Designing a minibinder for a forkhead-associated domain protein

The starting design is an 82-residue minibinder that lays one strand alongside a strand of its target, a forkhead-associated domain protein from Aquihabitans daechungensis. All structures and binding changes here come from computation, with no laboratory measurement.

Target sequence: MEVAVAAVIGRSPDCDVSLGDTYLSSRHARVALDEGELTLEDLGSTNGTYVNEQMITGRVHLERGDVVQVGGVLFEVVR

Starting design: MRRHVFEVEDPRGRVVRVEALAEEVSEEELKEAVREALRAYEERYREEGGRVRGARVLELPGLLLVRLETEKQTFVYIIILP

In silico complex, binder last:
Amino acid sequence: MEVAVAAVIGRSPDCDVSLGDTYLSSRHARVALDEGELTLEDLGSTNGTYVNEQMITGRVHLERGDVVQVGGVLFEVVR
Amino acid sequence: MRRHVFEVEDPRGRVVRVEALAEEVSEEELKEAVREALRAYEERYREEGGRVRGARVLELPGLLLVRLETEKQTFVYIIILP
């Protein structure tokens, strides 16, 4: 059985990545790493989750250099 | 987890204070991760976000998250560990 790492991004203090951004939902998005594959999914956020300025639906893979917008917070995959 | 506090220079020679929570990643690796994030920030977002006021690093299994607190907003850089 393979072990996956998942982290929830949101405004709630219970999130793994808790940020005080006005445009974040309480539980906004989830990032996960499984066998070196970084994935992202929106958890039903009010303002949406975007990869390279495109709103995502479902789970997507992230690659080096991808820019992710979660509410008003920008994430970038460096390597 | 261990707490680290250190400083790094950004690409413009400015000192950025860093707080990190890490378990298996060494302080030197943490410094390099922050430098990588600061270089990426300088290239793409420095004009939009302004000066970096500080940084925080969180180690997750297989990942480092480098959070840059800037004048305008927070930027987060994801680094997949080997």

Target residues are always labelled as such; all others belong to the binder. On strand 5, V76, I78 and I80 form backbone hydrogen bonds with target L74, E76, V78 and R79. Strand 4 rests L63 against target L33 and L38, and R67 against target L19. Helix 1 supplies two salt bridges, E36 to target R79 and R44 to target E76.

Each step is compared with the working design, the best so far. Mutations carry forward only where stated.

1. What does L63V/V76I do? Prediction: it destabilizes the complex. The shorter V63 keeps target L33 but loses target L38, while I76 gains target V73. The lost hydrophobic packing may outweigh the gain, or isoleucine may fit poorly in the paired strand.

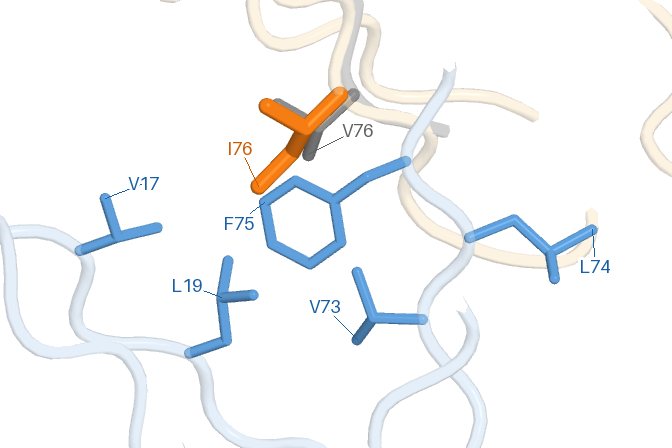
V76I near target V73 and F75, with the old side chain gray, the new one orange and target residues blue. The close-ups each come from a single predicted structure, whose polar contacts are dashed; the text counts only contacts that most of the models share.

2. How does E36A/T74V/P82A fare? Prediction: the complex is greatly destabilized. Alanine at 36 cannot form the salt bridge to target R79. Since T74 and P82 only graze the target to begin with, the missing charge pair is the likeliest cause.

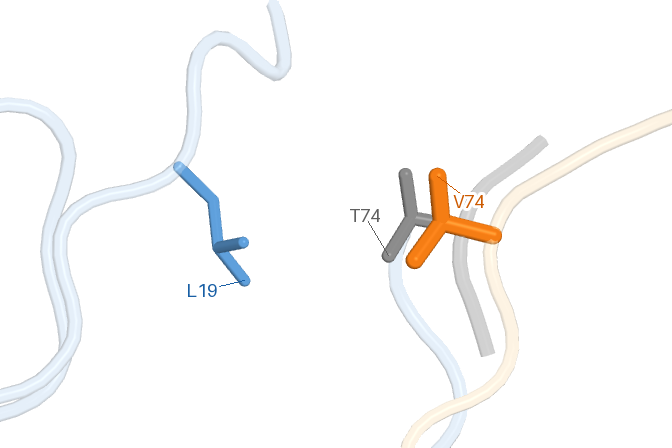
T74V beside target L19.

3. What follows from R44F/L60I/I80K? Prediction: these mutations destabilize the complex. F44 gives up both the salt bridge to target E76 and contact with target V67. K80 trades packing on target L38 for a hydrogen bond to the backbone of target G36, and I60 settles against target A7. The gains apparently fail to cover the losses.

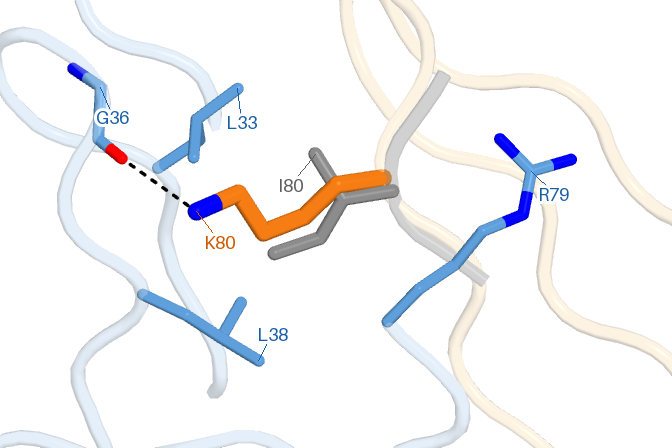
I80K among target L33, G36, L38 and R79.

4. What about P61D/Q73I/T74S? Prediction: the set destabilizes the complex. S74 gains contact with target V73 and a backbone hydrogen bond to target L74. Farther along, however, I78 loses target L38 and I79 loses target V78, suggesting that strand 5 sits less snugly.

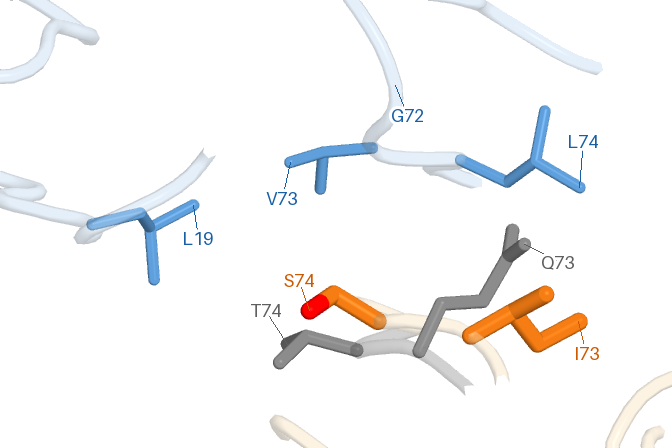
T74S and Q73I with target L19, G72, V73 and L74.

5. What does I80V do alone? Prediction: it stabilizes the complex, and it enters the working design. Valine retains the packing on target L33, L38 and R79, and its backbone makes an additional hydrogen bond to target R79. Being one carbon smaller may let this end of strand 5 settle closer.

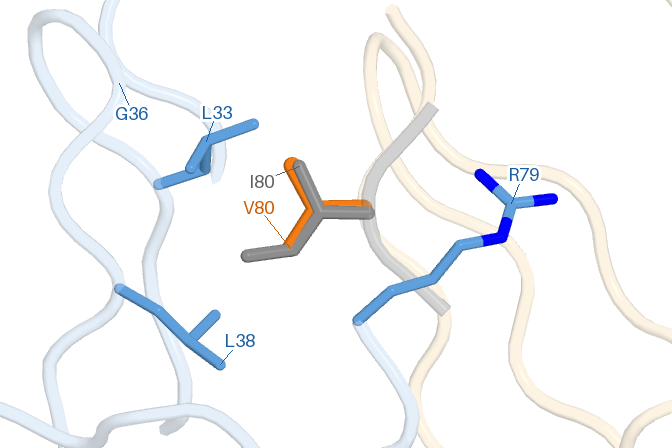
I80V among target L33, G36, L38 and R79.

6. How does A40L/L60V compare? Prediction: the pair destabilizes the complex. L40 reaches from helix 1 to target V78, but nearby E36 stops packing against target R79, and V60 stays peripheral. The bulkier leucine may disturb how the helix sits.

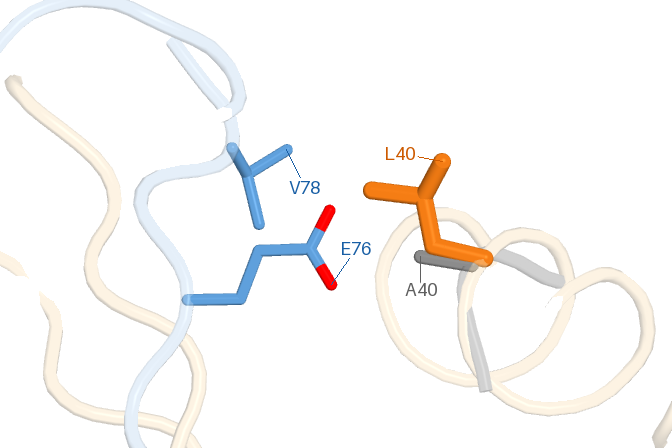
A40L beside target E76 and V78.

7. What happens with L65Y? Prediction: it strongly destabilizes the complex. On strand 4, tyrosine keeps leucine's contact with target V17 and adds target F75. That extra contact does not explain the result.

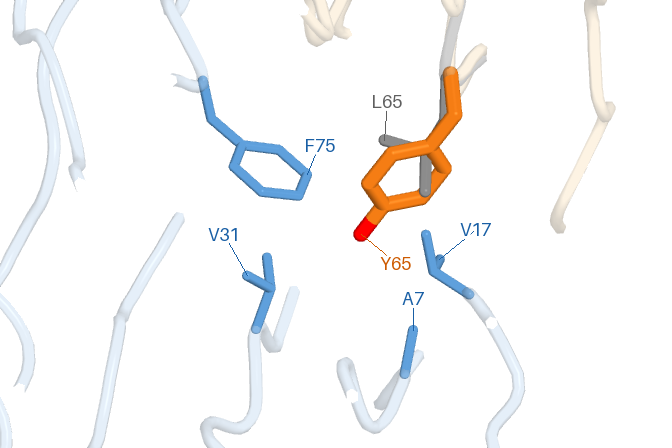
L65Y with target A7, V17, V31 and F75.

8. Does P82E matter? Prediction: stability is essentially unchanged. The terminal proline only brushes target R79, and glutamate finds no lasting partner, despite a charge that could complement the arginine.

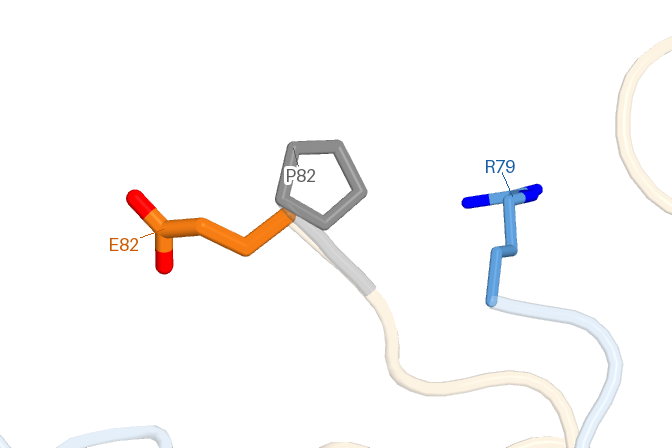
P82E near target R79.

9. What is the effect of R67I/V76I/V80L? Prediction: the complex is destabilized. I67 loses arginine's hydrogen bond to the backbone of target S18 and most of its contact with target L19, while L80 loses target L38. New contacts, including I76 with target V73, seem insufficient to compensate.

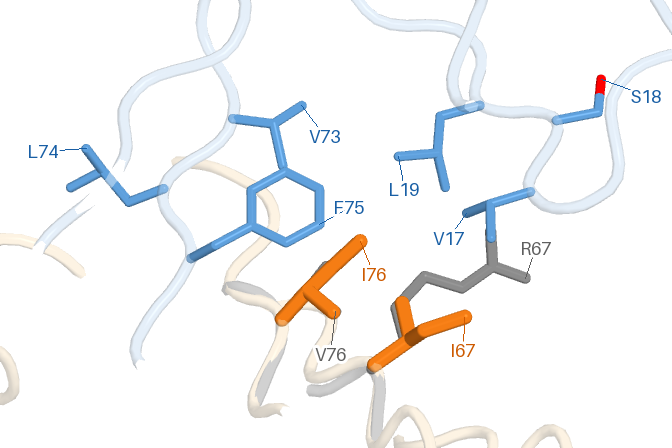
V76I and R67I near target S18, L19, V73 and F75.

10. Where does R44W/P61M/V80D lead? Prediction: it destabilizes the complex severely. The binder cannot be placed reliably, so its new contacts are unknown. Plausible causes are removing the salt bridge to target E76 and putting a negative charge beside hydrophobic target L33 and L38.

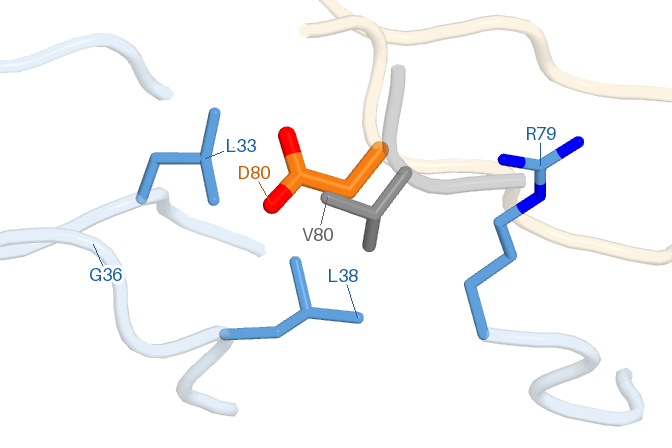
V80D with target L33, G36, L38 and R79.

11. What does P61A change? Prediction: the complex is about as stable as before. Alanine rests on target V5 just as proline does, so this loop contact does not appear to require the ring.

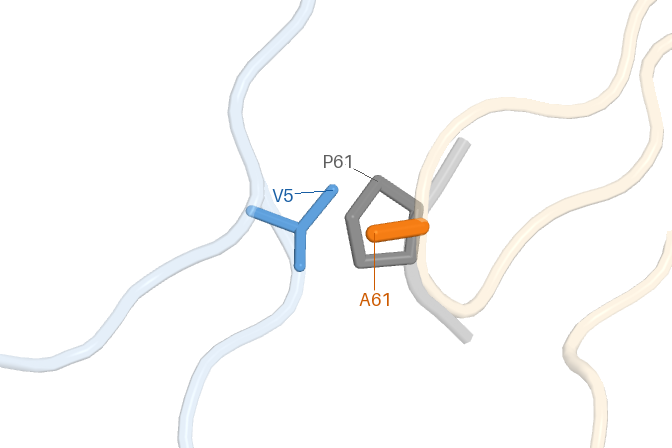
P61A beside target V5.

12. How does Y45H/R67I fare? Prediction: the pair stabilizes the complex, and both mutations are kept. H45 exchanges packing on target L74 for a hydrogen bond to target E76, whose carboxylate suits a polar partner. I67 loses the bond to target S18 but, unlike in step 9, keeps hydrophobic packing on target L19. T74 also gains target V73. Either mutation, or both, could be responsible.

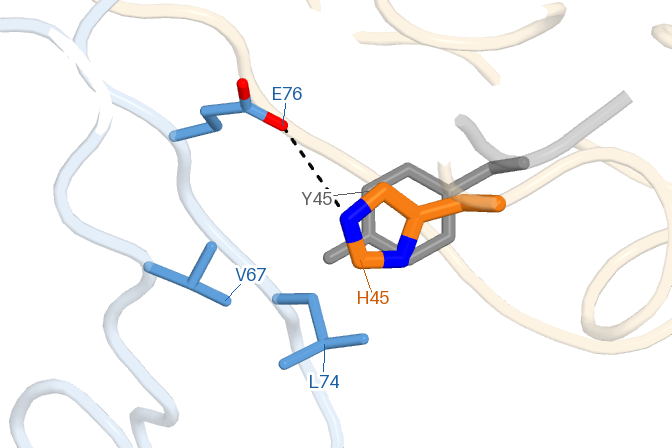
Y45H with target V67, L74 and E76.

13. What comes of E48R/V76I/Y77T? Prediction: it destabilizes the complex by a wide margin. R48 gains target L74 and I76 gains target V73, but T77 no longer reaches target E76. Packing on target V17 and L19 from strand 4 also disappears. Removing the broad tyrosine ring may contribute to a wider loosening.

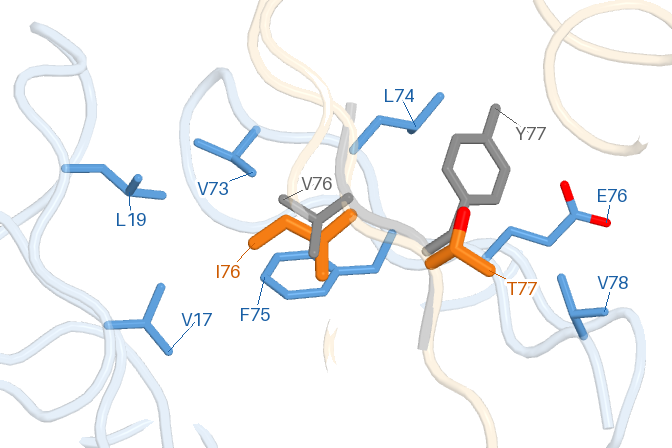
V76I and Y77T near target V73, F75, E76 and V78.

14. And V76M by itself? Prediction: the complex is strongly destabilized. Methionine preserves the backbone bonds to target L74 and E76 and the packing on target F75, so the contacts offer no explanation. Its longer, flexible side chain may be hard to accommodate.

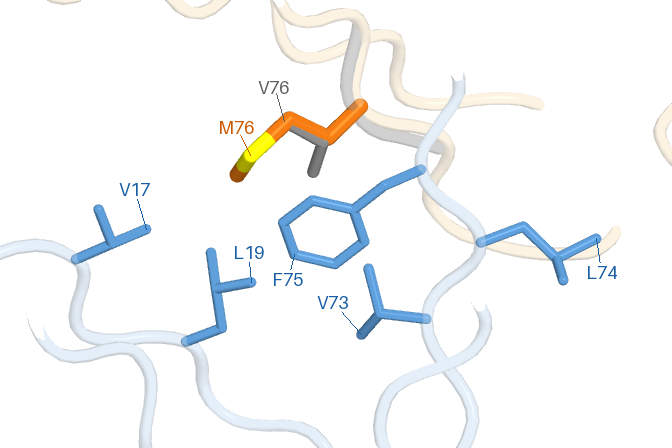
V76M among target V17, L19, V73, L74 and F75.

15. What does F75L do? Prediction: stability stays about level. Leucine still lies against target L74, and Q73 now packs there too. A nonaromatic hydrophobic side chain seems adequate at this strand 5 position.

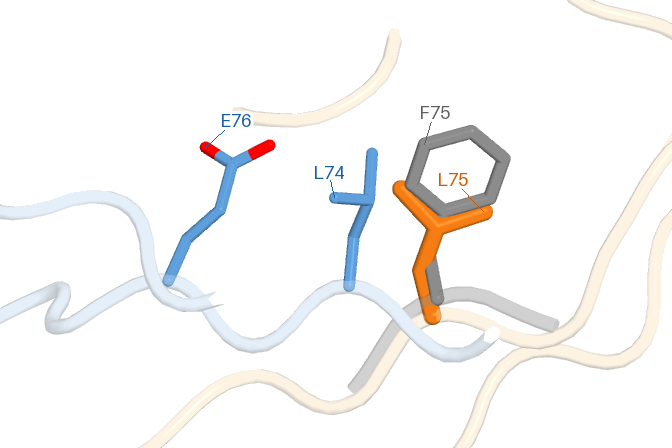
F75L beside target L74 and E76.

16. What results from V76I/I78L? Prediction: together they destabilize the complex. I76 adds target V73 and L78 adds target L38, but L63, L65 and I67 lose target L33, V17 and L19, respectively. Reshaping strand 5 may come at the expense of its neighbor, strand 4.

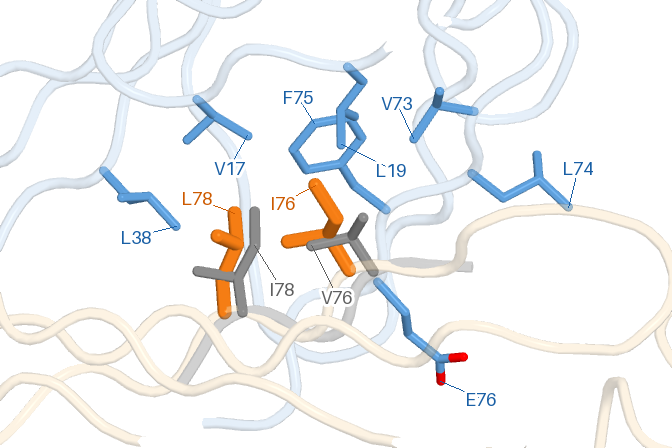
I78L and V76I near target V17, L19, L38, V73 and F75.

17. How about E36N/I67Y/Q73K? Prediction: the combination greatly destabilizes the complex. Y67 spans target V17 and L19, but neutral N36 loses the salt bridge to target R79, and T74 slips off target V73. As in step 2, the lost charge pair is a likely contributor.

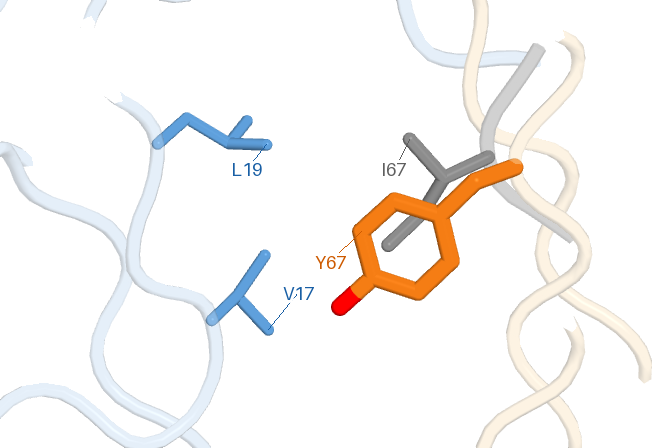
I67Y beside target V17 and L19.

18. What happens with L58D/T74S/I78M? Prediction: the complex is destabilized. M78 keeps isoleucine's contacts, but S74 loses its packing on target V73 and its backbone bond to target L74. That loosening may be costly, as may placing D58 near the like charge of target D16.

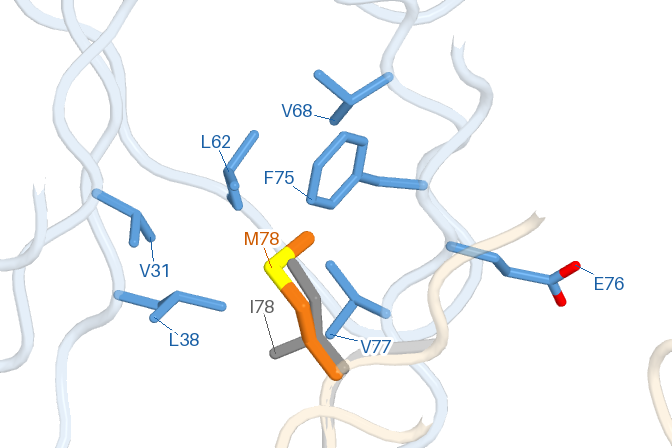
I78M near target L38, F75, E76 and V77.

19. What is the effect of P11L/L65Y/T74I? Prediction: it stabilizes the complex, and all three mutations are kept. I74 adds hydrophobic packing on target L19, Y65 adds target F75, and L58 now meets target V17. Position 11 has no stable contact before or after. Since L65Y alone is strongly unfavorable in step 7, its effect may depend on its surroundings, or its companions may outweigh its cost.

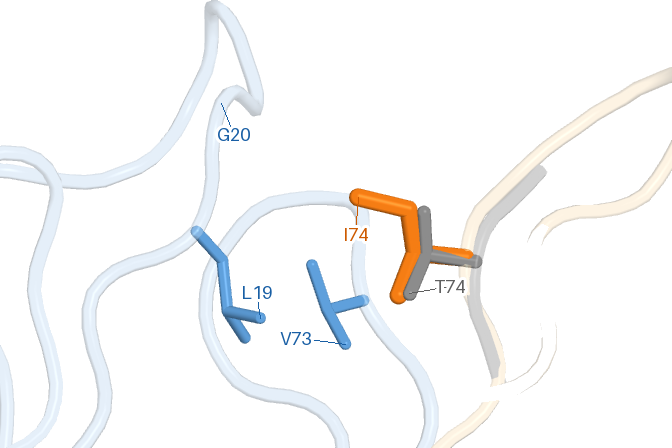
T74I with target L19, G20 and V73.

The best design overall carries P11L/Y45H/L65Y/R67I/T74I/I80V and is predicted to form a far more stable complex than the starting design, with a confidently modelled interface.

Final design: MRRHVFEVEDLRGRVVRVEALAEEVSEEELKEAVREALRAYEERHREEGGRVRGARVLELPGLLYVILETEKQIFVYIIVLP

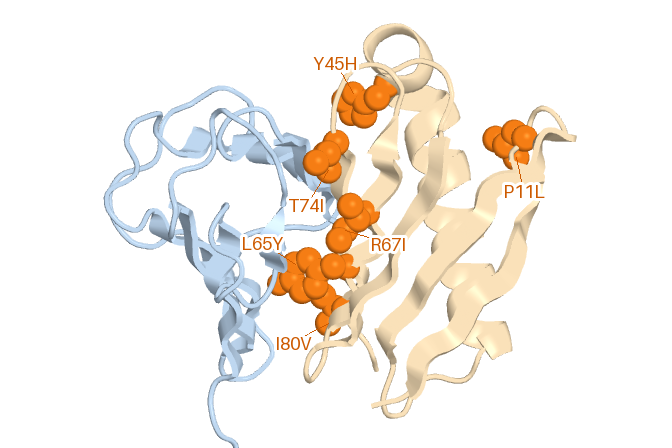
The final complex, with the target pale blue, the binder pale orange and side chains that differ from the start as orange spheres.

Against this target, the predictions favor a strand, binder positions 74 to 80, that pairs its backbone with target L74 through R79. Side-chain size appears to matter along it. Valine is preferred to isoleucine at 80 and strongly to methionine at 76. Every combination containing V76I is unfavorable, although that mutation is never tested alone. The best design retains Y77 over target E76 and V78, and I78 against target F75.

Beside that strand, the predictions favor hydrophobic cover for target V17, L19, V73 and F75, supplied jointly by L58, Y65, I67 and I74, with L63 on target L33 and L38. They also favor an acidic residue at 36 facing target R79 and a basic one at 44 facing target E76, though that evidence comes from combined mutations. Positions 61, 75 and 82 tolerate alanine, leucine and glutamate, respectively.

The changes to avoid, on these predictions, are breaking either salt bridge, enlarging residue 76, putting a charge at 80, and introducing Y65 without the changes that accompany it in the best design.